# Mutating a minibinder against a bacterial DUF2203 family protein

Target, a bacterial DUF2203 family protein: MPFSDFRVFTIEEANALVPKIARLTERTQRRLDALGAPVDGDKDGLDDAARRIIETWARSVLVHGGQPKGVFTVDFRAPDPNLLWCWAPGERAICHRHFTWESFRDRVSISQRDDFWPGRN

Starting binder, 66 residues: METTYEERIRILEEIKDEILDQLRRLGIPSAGTIERIMNFSIDEFRRSGSEEAYNRVVSLFRLFLN

The two are predicted to dock like this:
Amino acid sequence: MPFSDFRVFTIEEANALVPKIARLTERTQRRLDALGAPVDGDKDGLDDAARRIIETWARSVLVHGGQPKGVFTVDFRAPDPNLLWCWAPGERAICHRHFTWESFRDRVSISQRDDFWPGRN
Amino acid sequence: METTYEERIRILEEIKDEILDQLRRLGIPSAGTIERIMNFSIDEFRRSGSEEAYNRVVSLFRLFLN
Repeated sequence: MPFSDFRVFTIEEANALVPKIARLTERTQRRLDALGAPVDGDKDGLDDAARRIIETWARSVLVHGGQPKGVFTVDFRAPDPNLLWCWAPGERAICHRHFTWESFRDRVSISQRDDFWPGRN
Repeated sequence: METTYEERIRILEEIKDEILDQLRRLGIPSAGTIERIMNFSIDEFRRSGSEEAYNRVVSLFRLFLN
């Protein structure tokens, strides 16, 4: 059930969630970085441990209505059914978007429209 | 002549490089750790050559792709 199960976000609603998504993602990045040390007696491979950590992050993103995409990017369904707001670690606000048939690498800056409309900060 | 095993290794290394390029372009802080995780998984497949180990690498790499 592709788009019917995902919450629709205005850009303002998505921006309001960014601090929480960023904190979840930072915690996940720290957990991954901690895997750098060998673990005595533990028979789980590094890849199995990493999988569990990433899957926990993905579930947390899903609980908030975001769509986890790759490592560690998140899409949010926009009111336009063909459009996704997108976020990557380090971005303090939603500043990019792409179409549902595109990948994250094809995203474009939302601010390109500001050149034609007087913006309010 | 390249065997199936050799082709799989070559493709996995290519996909790994593509994943790392994307992580670096986005400035993802854990890119080095993710590289080590991918290398570990490829090395597991190198050692065994098994279908199971290959499928584990593919499954893992899909978590890193958009």

The site combined a helical surface of the target (Gln29, Leu32, Asp33, Leu46, Asp47, Ala50, Arg51, Ile54) with strand and loop residues around Val71, and included Phe104. The binder met it with three helices and their adjoining loops. All structures and outcomes were computed, with each effect judged by comparing predicted interfaces. Each variant was built on the reference, the best design up to that point.

## p.Ile34Val/p.Leu65Phe

This variant scored far below the starting design. Binder Ile34, in helix 2, had rested against target Val71, and the backbone of Leu65, in the terminal loop, had hydrogen-bonded to target Gly70. Neither replacement kept a stable contact, so either could have been responsible.

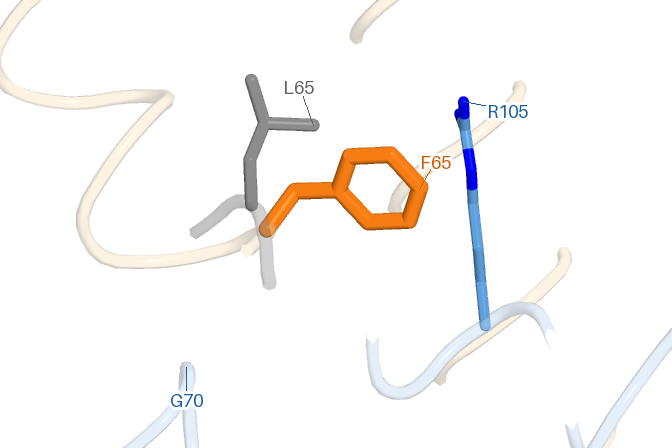
Position 65 in p.Leu65Phe near target Gly70 and Arg105, with the old side chain gray, the new one orange and target residues blue. Only one of the repeated predictions is pictured each time, with dashes for its possible hydrogen bonds; some don't hold up in repeat predictions, and the text doesn't count them.

## p.Leu23Met/p.Phe64Lys

These mutations were predicted to weaken binding greatly. Binder Phe64, in helix 3, had covered target Ile54 and Val71, while Leu23, in helix 1, had grazed Val71. Both lost contact, and the binder moved, bringing its Arg56 near the like-charged target Arg51. Lysine probably suited the hydrophobic patch poorly, although its effect was not isolated.

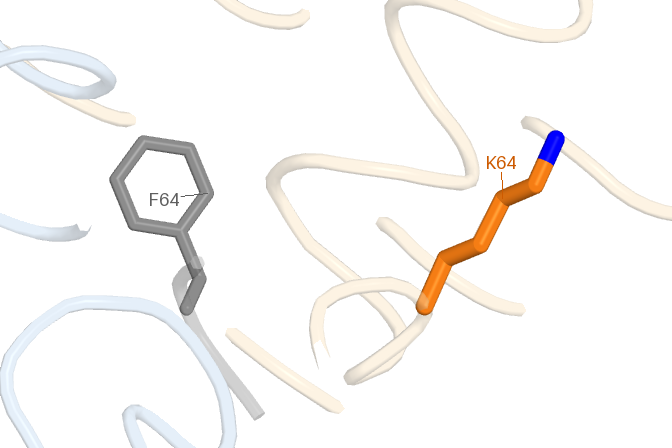
The p.Phe64Lys site, with the old binder overlaid on the new pose and no target residue close enough to draw.

## p.Arg36Leu/p.Leu65Ile

The calculation strongly disfavored this pair. Binder position 36, in helix 2, stayed peripheral, but Ile65 lacked the backbone hydrogen bond to target Gly70. Binder Ser41 also lost its hold on target Asp47. Branching close to the backbone may have made isoleucine awkward at position 65.

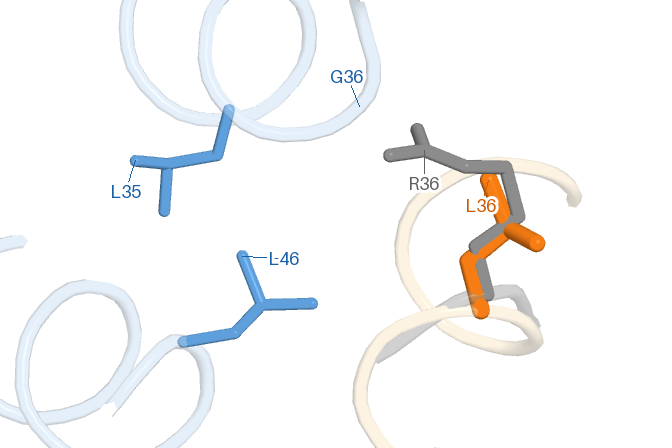
The p.Arg36Leu site with target Leu35, Gly36 and Leu46.

## p.Pro29Ser/p.Ser30Ala

This variant scored above the reference and replaced it. In the binder's first loop, Pro29 had simply leaned on target Gln29. Ser29 hydrogen-bonded to it through both side chain and backbone. Ala30 gave up serine's bond to target Asp33, but made a backbone bond to Gln29 and nestled against it and target Leu32. Binder Ile28 also reached target Phe72, and Leu63 reached target Ile54. Removing proline frees a backbone NH, which may have helped, but the mutations shared the credit.

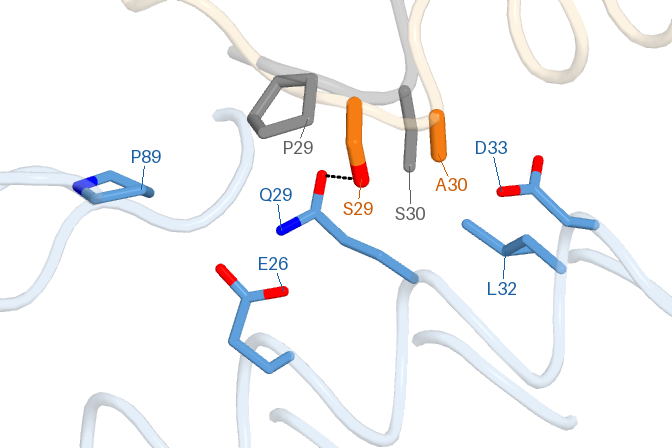
The p.Pro29Ser/p.Ser30Ala loop with target Gln29, Leu32, Asp33 and Pro89.

## p.Arg25Glu

The modelled interaction was essentially unchanged, and the mutation was not kept. Neither residue at this helix 1 position engaged the target consistently, which probably explained why a charge reversal was tolerated.

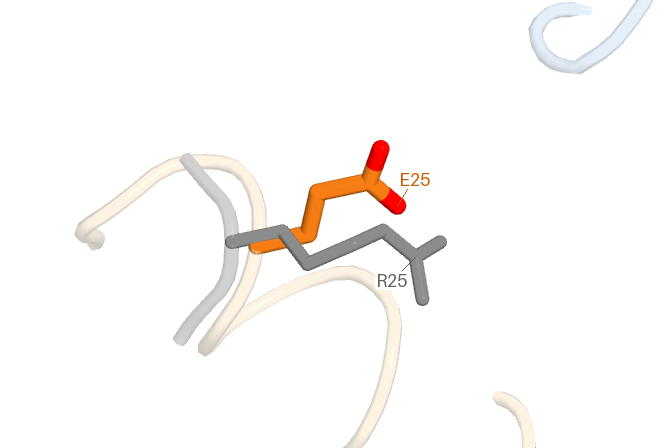
The p.Arg25Glu site, with no target residue close enough to draw.

## p.Arg36Met/p.Phe64Tyr

This variant was expected to be a much weaker binder, and could not be placed reliably on the target. Binder Arg36 had been marginal, whereas Phe64 had lain against target Ile54 and Val71, with a backbone bond to the latter. Burying tyrosine's hydroxyl there may have been costly.

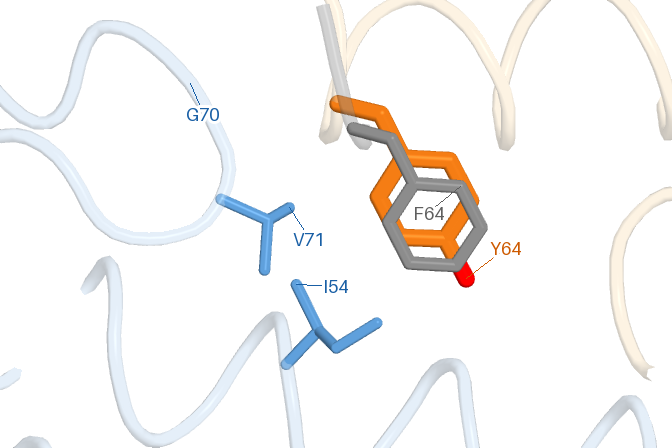
The p.Phe64Tyr site with target Ile54, Gly70 and Val71.

## p.Leu23Phe

The modelled interaction got weaker. The ring made fuller contact with target Val71 than leucine had, but binder Phe40 lost target Gly45 and Asp47, and Ser41 lost its hydrogen bond to Asp47. Extra bulk in helix 1 may have displaced helix 2.

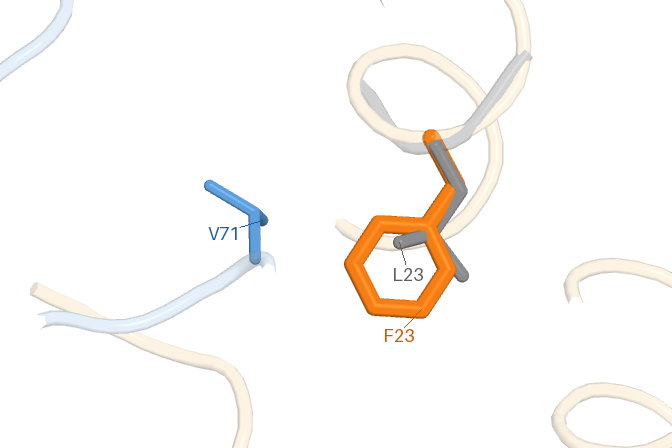
The p.Leu23Phe site with target Val71.

## p.Ser41Lys/p.Leu60Gln

This pair scored far below the reference and gave no dependable binding geometry. Binder Ser41, in helix 2, had hydrogen-bonded to target Asp47, and Leu60, in helix 3, had lain against the same residue. Lysine offered a complementary charge, but may have been too long for the space serine occupied.

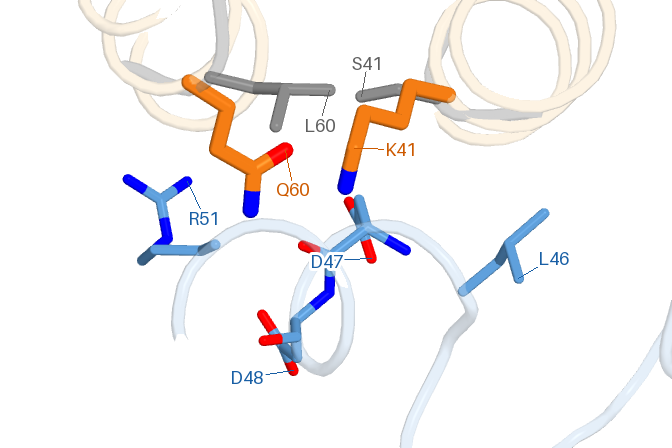
The p.Ser41Lys/p.Leu60Gln variant overlaid on the earlier pose, with target Leu46, Asp47, Asp48 and Arg51.

## p.Gln22Ser/p.Leu60Trp

These mutations were predicted to weaken binding. Shortening binder Gln22, in helix 1, removed its contact with target Phe104. Trp60 reached beyond target Asp47 to Ala50 and Ile54, yet binder Thr33 and Phe40 lost contacts. The large ring may have gained surface at the expense of helix 2.

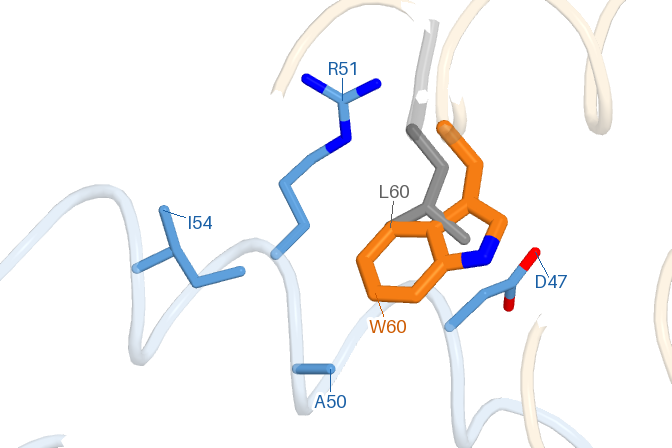
The p.Leu60Trp site with target Asp47, Ala50, Arg51 and Ile54.

## p.Glu18Asp

This variant scored level with the reference and was set aside. The mutation preserved the charge at a helix 1 position that had no lasting target contact before or after.

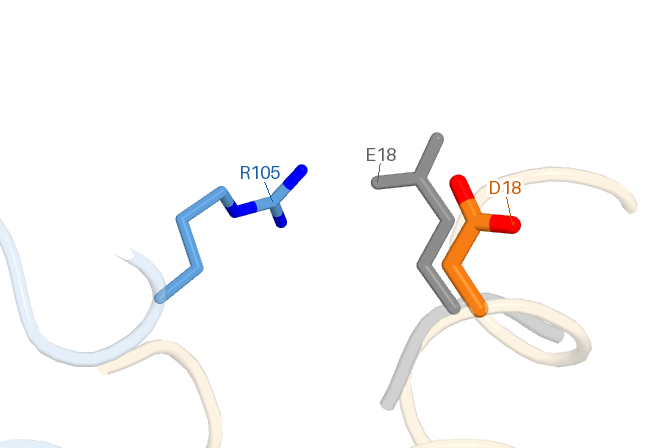
The p.Glu18Asp site with target Arg105.

## p.Thr33Glu

The modelled interaction got much weaker. Binder Thr33, in helix 2, had touched target Leu32 and hydrogen-bonded to target Asp33. Glutamate kept only the Leu32 contact, and binder Leu60 slipped from target Asp47. Replacing a hydrogen-bond donor with a carboxylate probably introduced repulsion from Asp33.

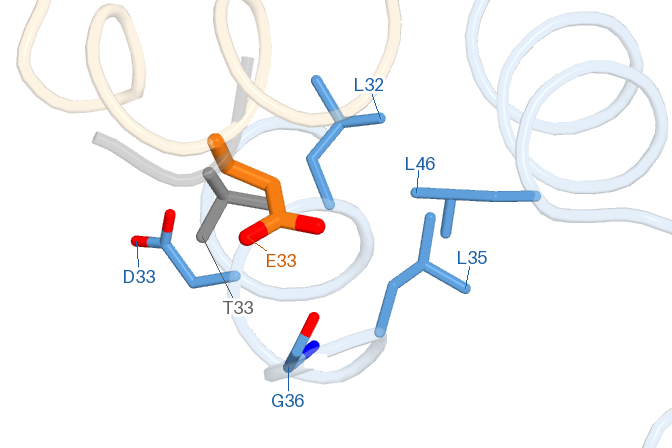
The p.Thr33Glu site with target Leu32, Asp33 and Leu35.

## p.Phe40Arg/p.Asn66Asp

This combination was heavily disfavored by the calculation. Binder Phe40, in helix 2, had spread across target Gly45, Leu46 and Asp47. Arginine kept only Leu46 and formed no salt bridge, while binder Ile37 lost Leu46. At the binder's terminus, Asp66 only brushed target Lys69, where asparagine had sat closely. Complementary charges apparently failed to replace close packing.

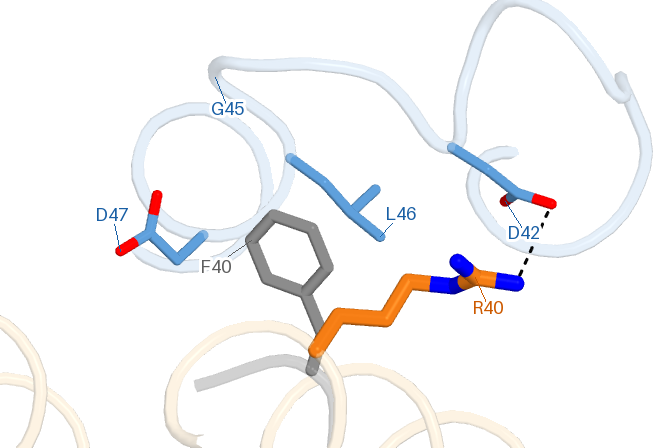
The p.Phe40Arg site with target Asp42, Gly45, Leu46 and Asp47.

## p.Thr33Ser

This mutation was predicted to strengthen binding, and the variant became the reference. Serine kept the hydrogen bond to target Asp33 while giving up threonine's packing against target Leu32 and Asp33. The contacts alone did not explain the gain, though dropping a methyl group may have eased a tight fit.

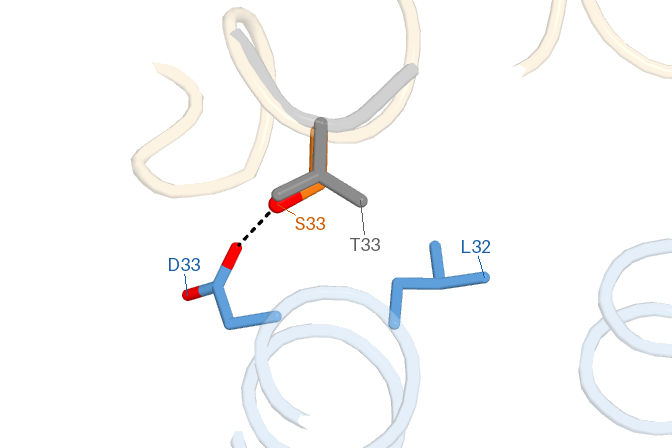
The p.Thr33Ser site with target Leu32 and Asp33.

## p.Leu60Phe

The calculation was indifferent to this mutation, and leucine stayed. In the new reference, binder Leu60 only skimmed target Asp47 and Arg51. Phenylalanine settled against target Asp47 and Ala50, but the added contact brought no predicted advantage.

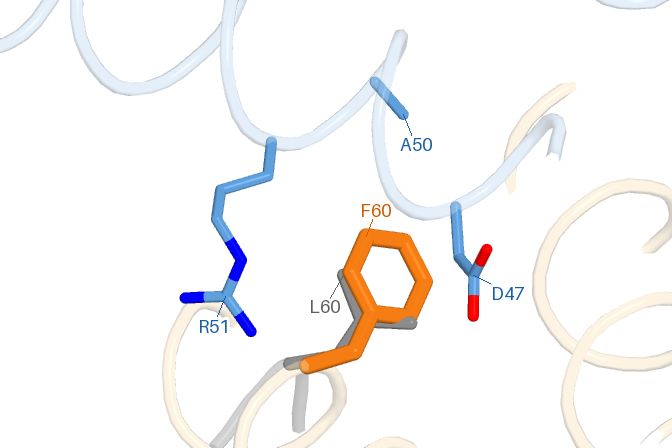
The p.Leu60Phe site with target Asp47, Ala50 and Arg51.

## p.Leu60Phe/p.Leu63Met

This pair scored about the same as the reference and was not adopted. Binder Phe60 lay against target Asp47, Ala50 and Arg51. In the same helix, Met63 reproduced leucine's contacts with target Arg51 and Ile54 and its backbone bond to target Val71, suggesting that either flexible hydrophobic side chain could serve.

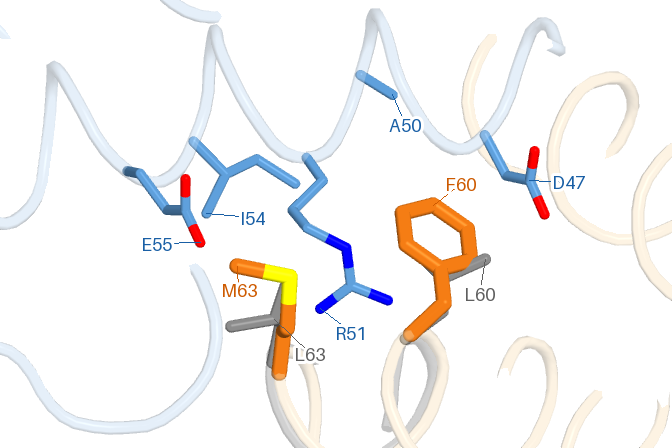
The p.Leu60Phe/p.Leu63Met sites with target Asp47, Ala50, Arg51 and Ile54.

## p.Ser33Phe/p.Ile37Leu

This variant was expected to be a far weaker binder, and its placement was uncertain. Phenylalanine could not supply the hydroxyl that binder Ser33 had offered target Asp33. One helical turn away, Ile37 had fitted against target Leu46, Asp47 and Ala50. Either change could have unseated helix 2.

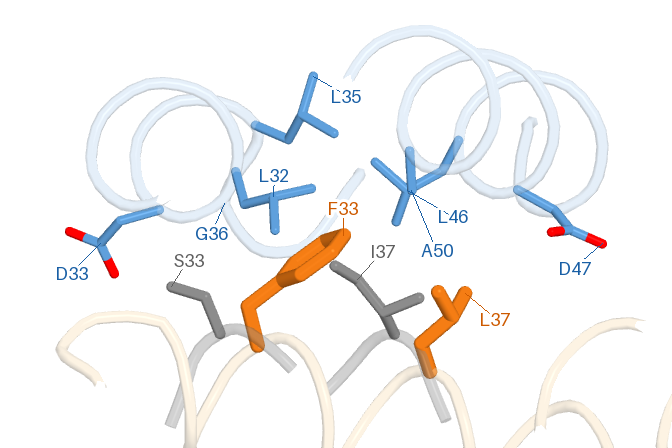
The p.Ser33Phe/p.Ile37Leu sites with target Leu32, Asp33, Leu46, Asp47 and Ala50.

## p.Leu60Glu/p.Asn66Gly

The pair scored far below the reference, with no trustworthy docked arrangement. Binder Asn66 had hydrogen-bonded to target Thr73 and the Lys69 backbone, and had touched target Phe104. Glycine removed that side chain, while Glu60 put a negative charge where leucine had bordered target Asp47. Both were plausible causes.

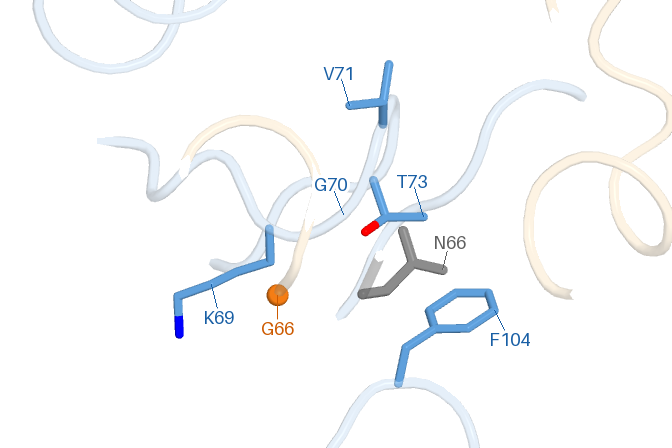
The p.Asn66Gly site with target Lys69, Val71, Thr73 and Phe104.

## p.Leu23Ile/p.Phe40Met

The calculation disfavored this variant. Binder Ile23 remained at the fringe of target Val71. Met40 kept target Leu46 and reached Pro38, but lost Gly45 and Asp47, and binder Gln22 lost target Phe104. Methionine probably covered this surface less well than a flat ring, though it was not tested alone.

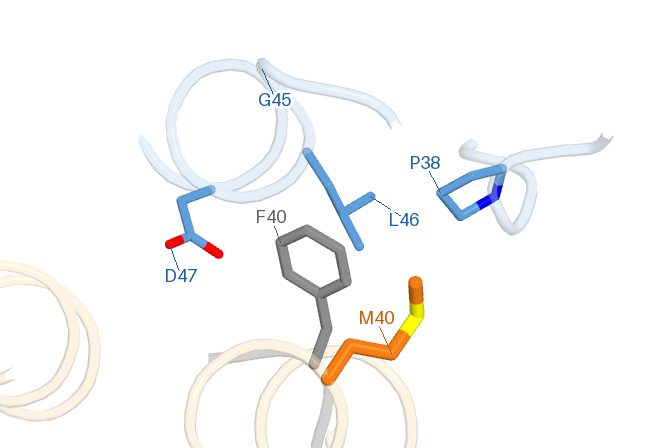
The p.Phe40Met site with target Pro38, Gly45, Leu46 and Asp47.

## p.Ile37Leu

On its own, this mutation was predicted to weaken binding sharply. Leucine retained target Ala50 but lost Leu46 and Asp47. Binder Phe40 also left target Gly45, and Ser41 left Asp47. Because the two side chains are isomers, shape probably mattered more than hydrophobicity. This mutation could also have accounted for much of the p.Ser33Phe/p.Ile37Leu result.

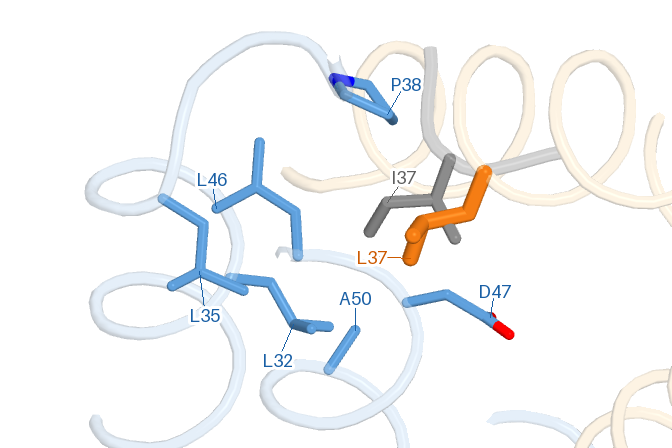
The p.Ile37Leu site with target Leu32, Leu46, Asp47 and Ala50.

## The final design

The best design carried p.Pro29Ser/p.Ser30Ala/p.Thr33Ser. It scored far above the starting binder, and its interface was predicted with confidence.

Final binder: METTYEERIRILEEIKDEILDQLRRLGISAAGSIERIMNFSIDEFRRSGSEEAYNRVVSLFRLFLN

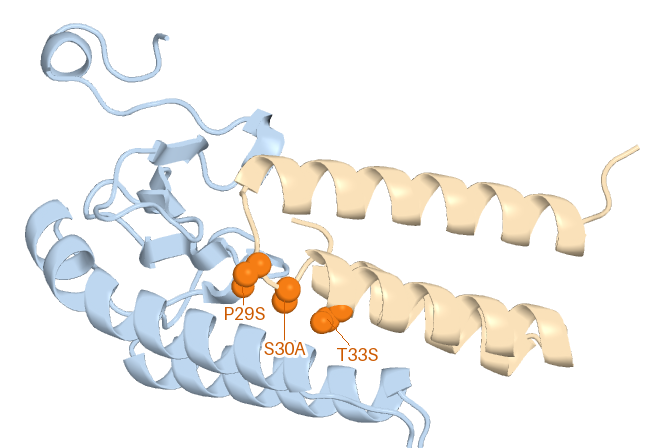
The whole final complex, with the target pale blue, the binder pale orange and side chains that differ from the start as orange spheres.

## What the target asked of a binder

The predictions favored small residues facing target Gln29, Leu32 and Asp33: serine and alanine together at binder positions 29 and 30, and serine at 33. Around target Leu46 and Asp47, they favored keeping isoleucine at 37, an aromatic ring at 40 and a small hydrogen-bond donor at 41, with binder Arg56 supplying a salt bridge.

Target Ile54 and Val71 were best served by leucine or methionine at binder position 63 and phenylalanine at 64. Binder Asn66 bonded to target Lys69 and Thr73, and joined Gln22 and Leu26 against target Phe104. The evidence for positions 40, 41, 64 and 66 came from paired mutations and was less certain.

The calculations argued against a negative charge at binder position 33, leucine at 37 and an aromatic ring at 23. They tolerated the substitutions at 18 and 25, and phenylalanine at 60. Added contact repeatedly brought no predicted benefit when helix 2 lost its fit against target Gly45 to Asp47.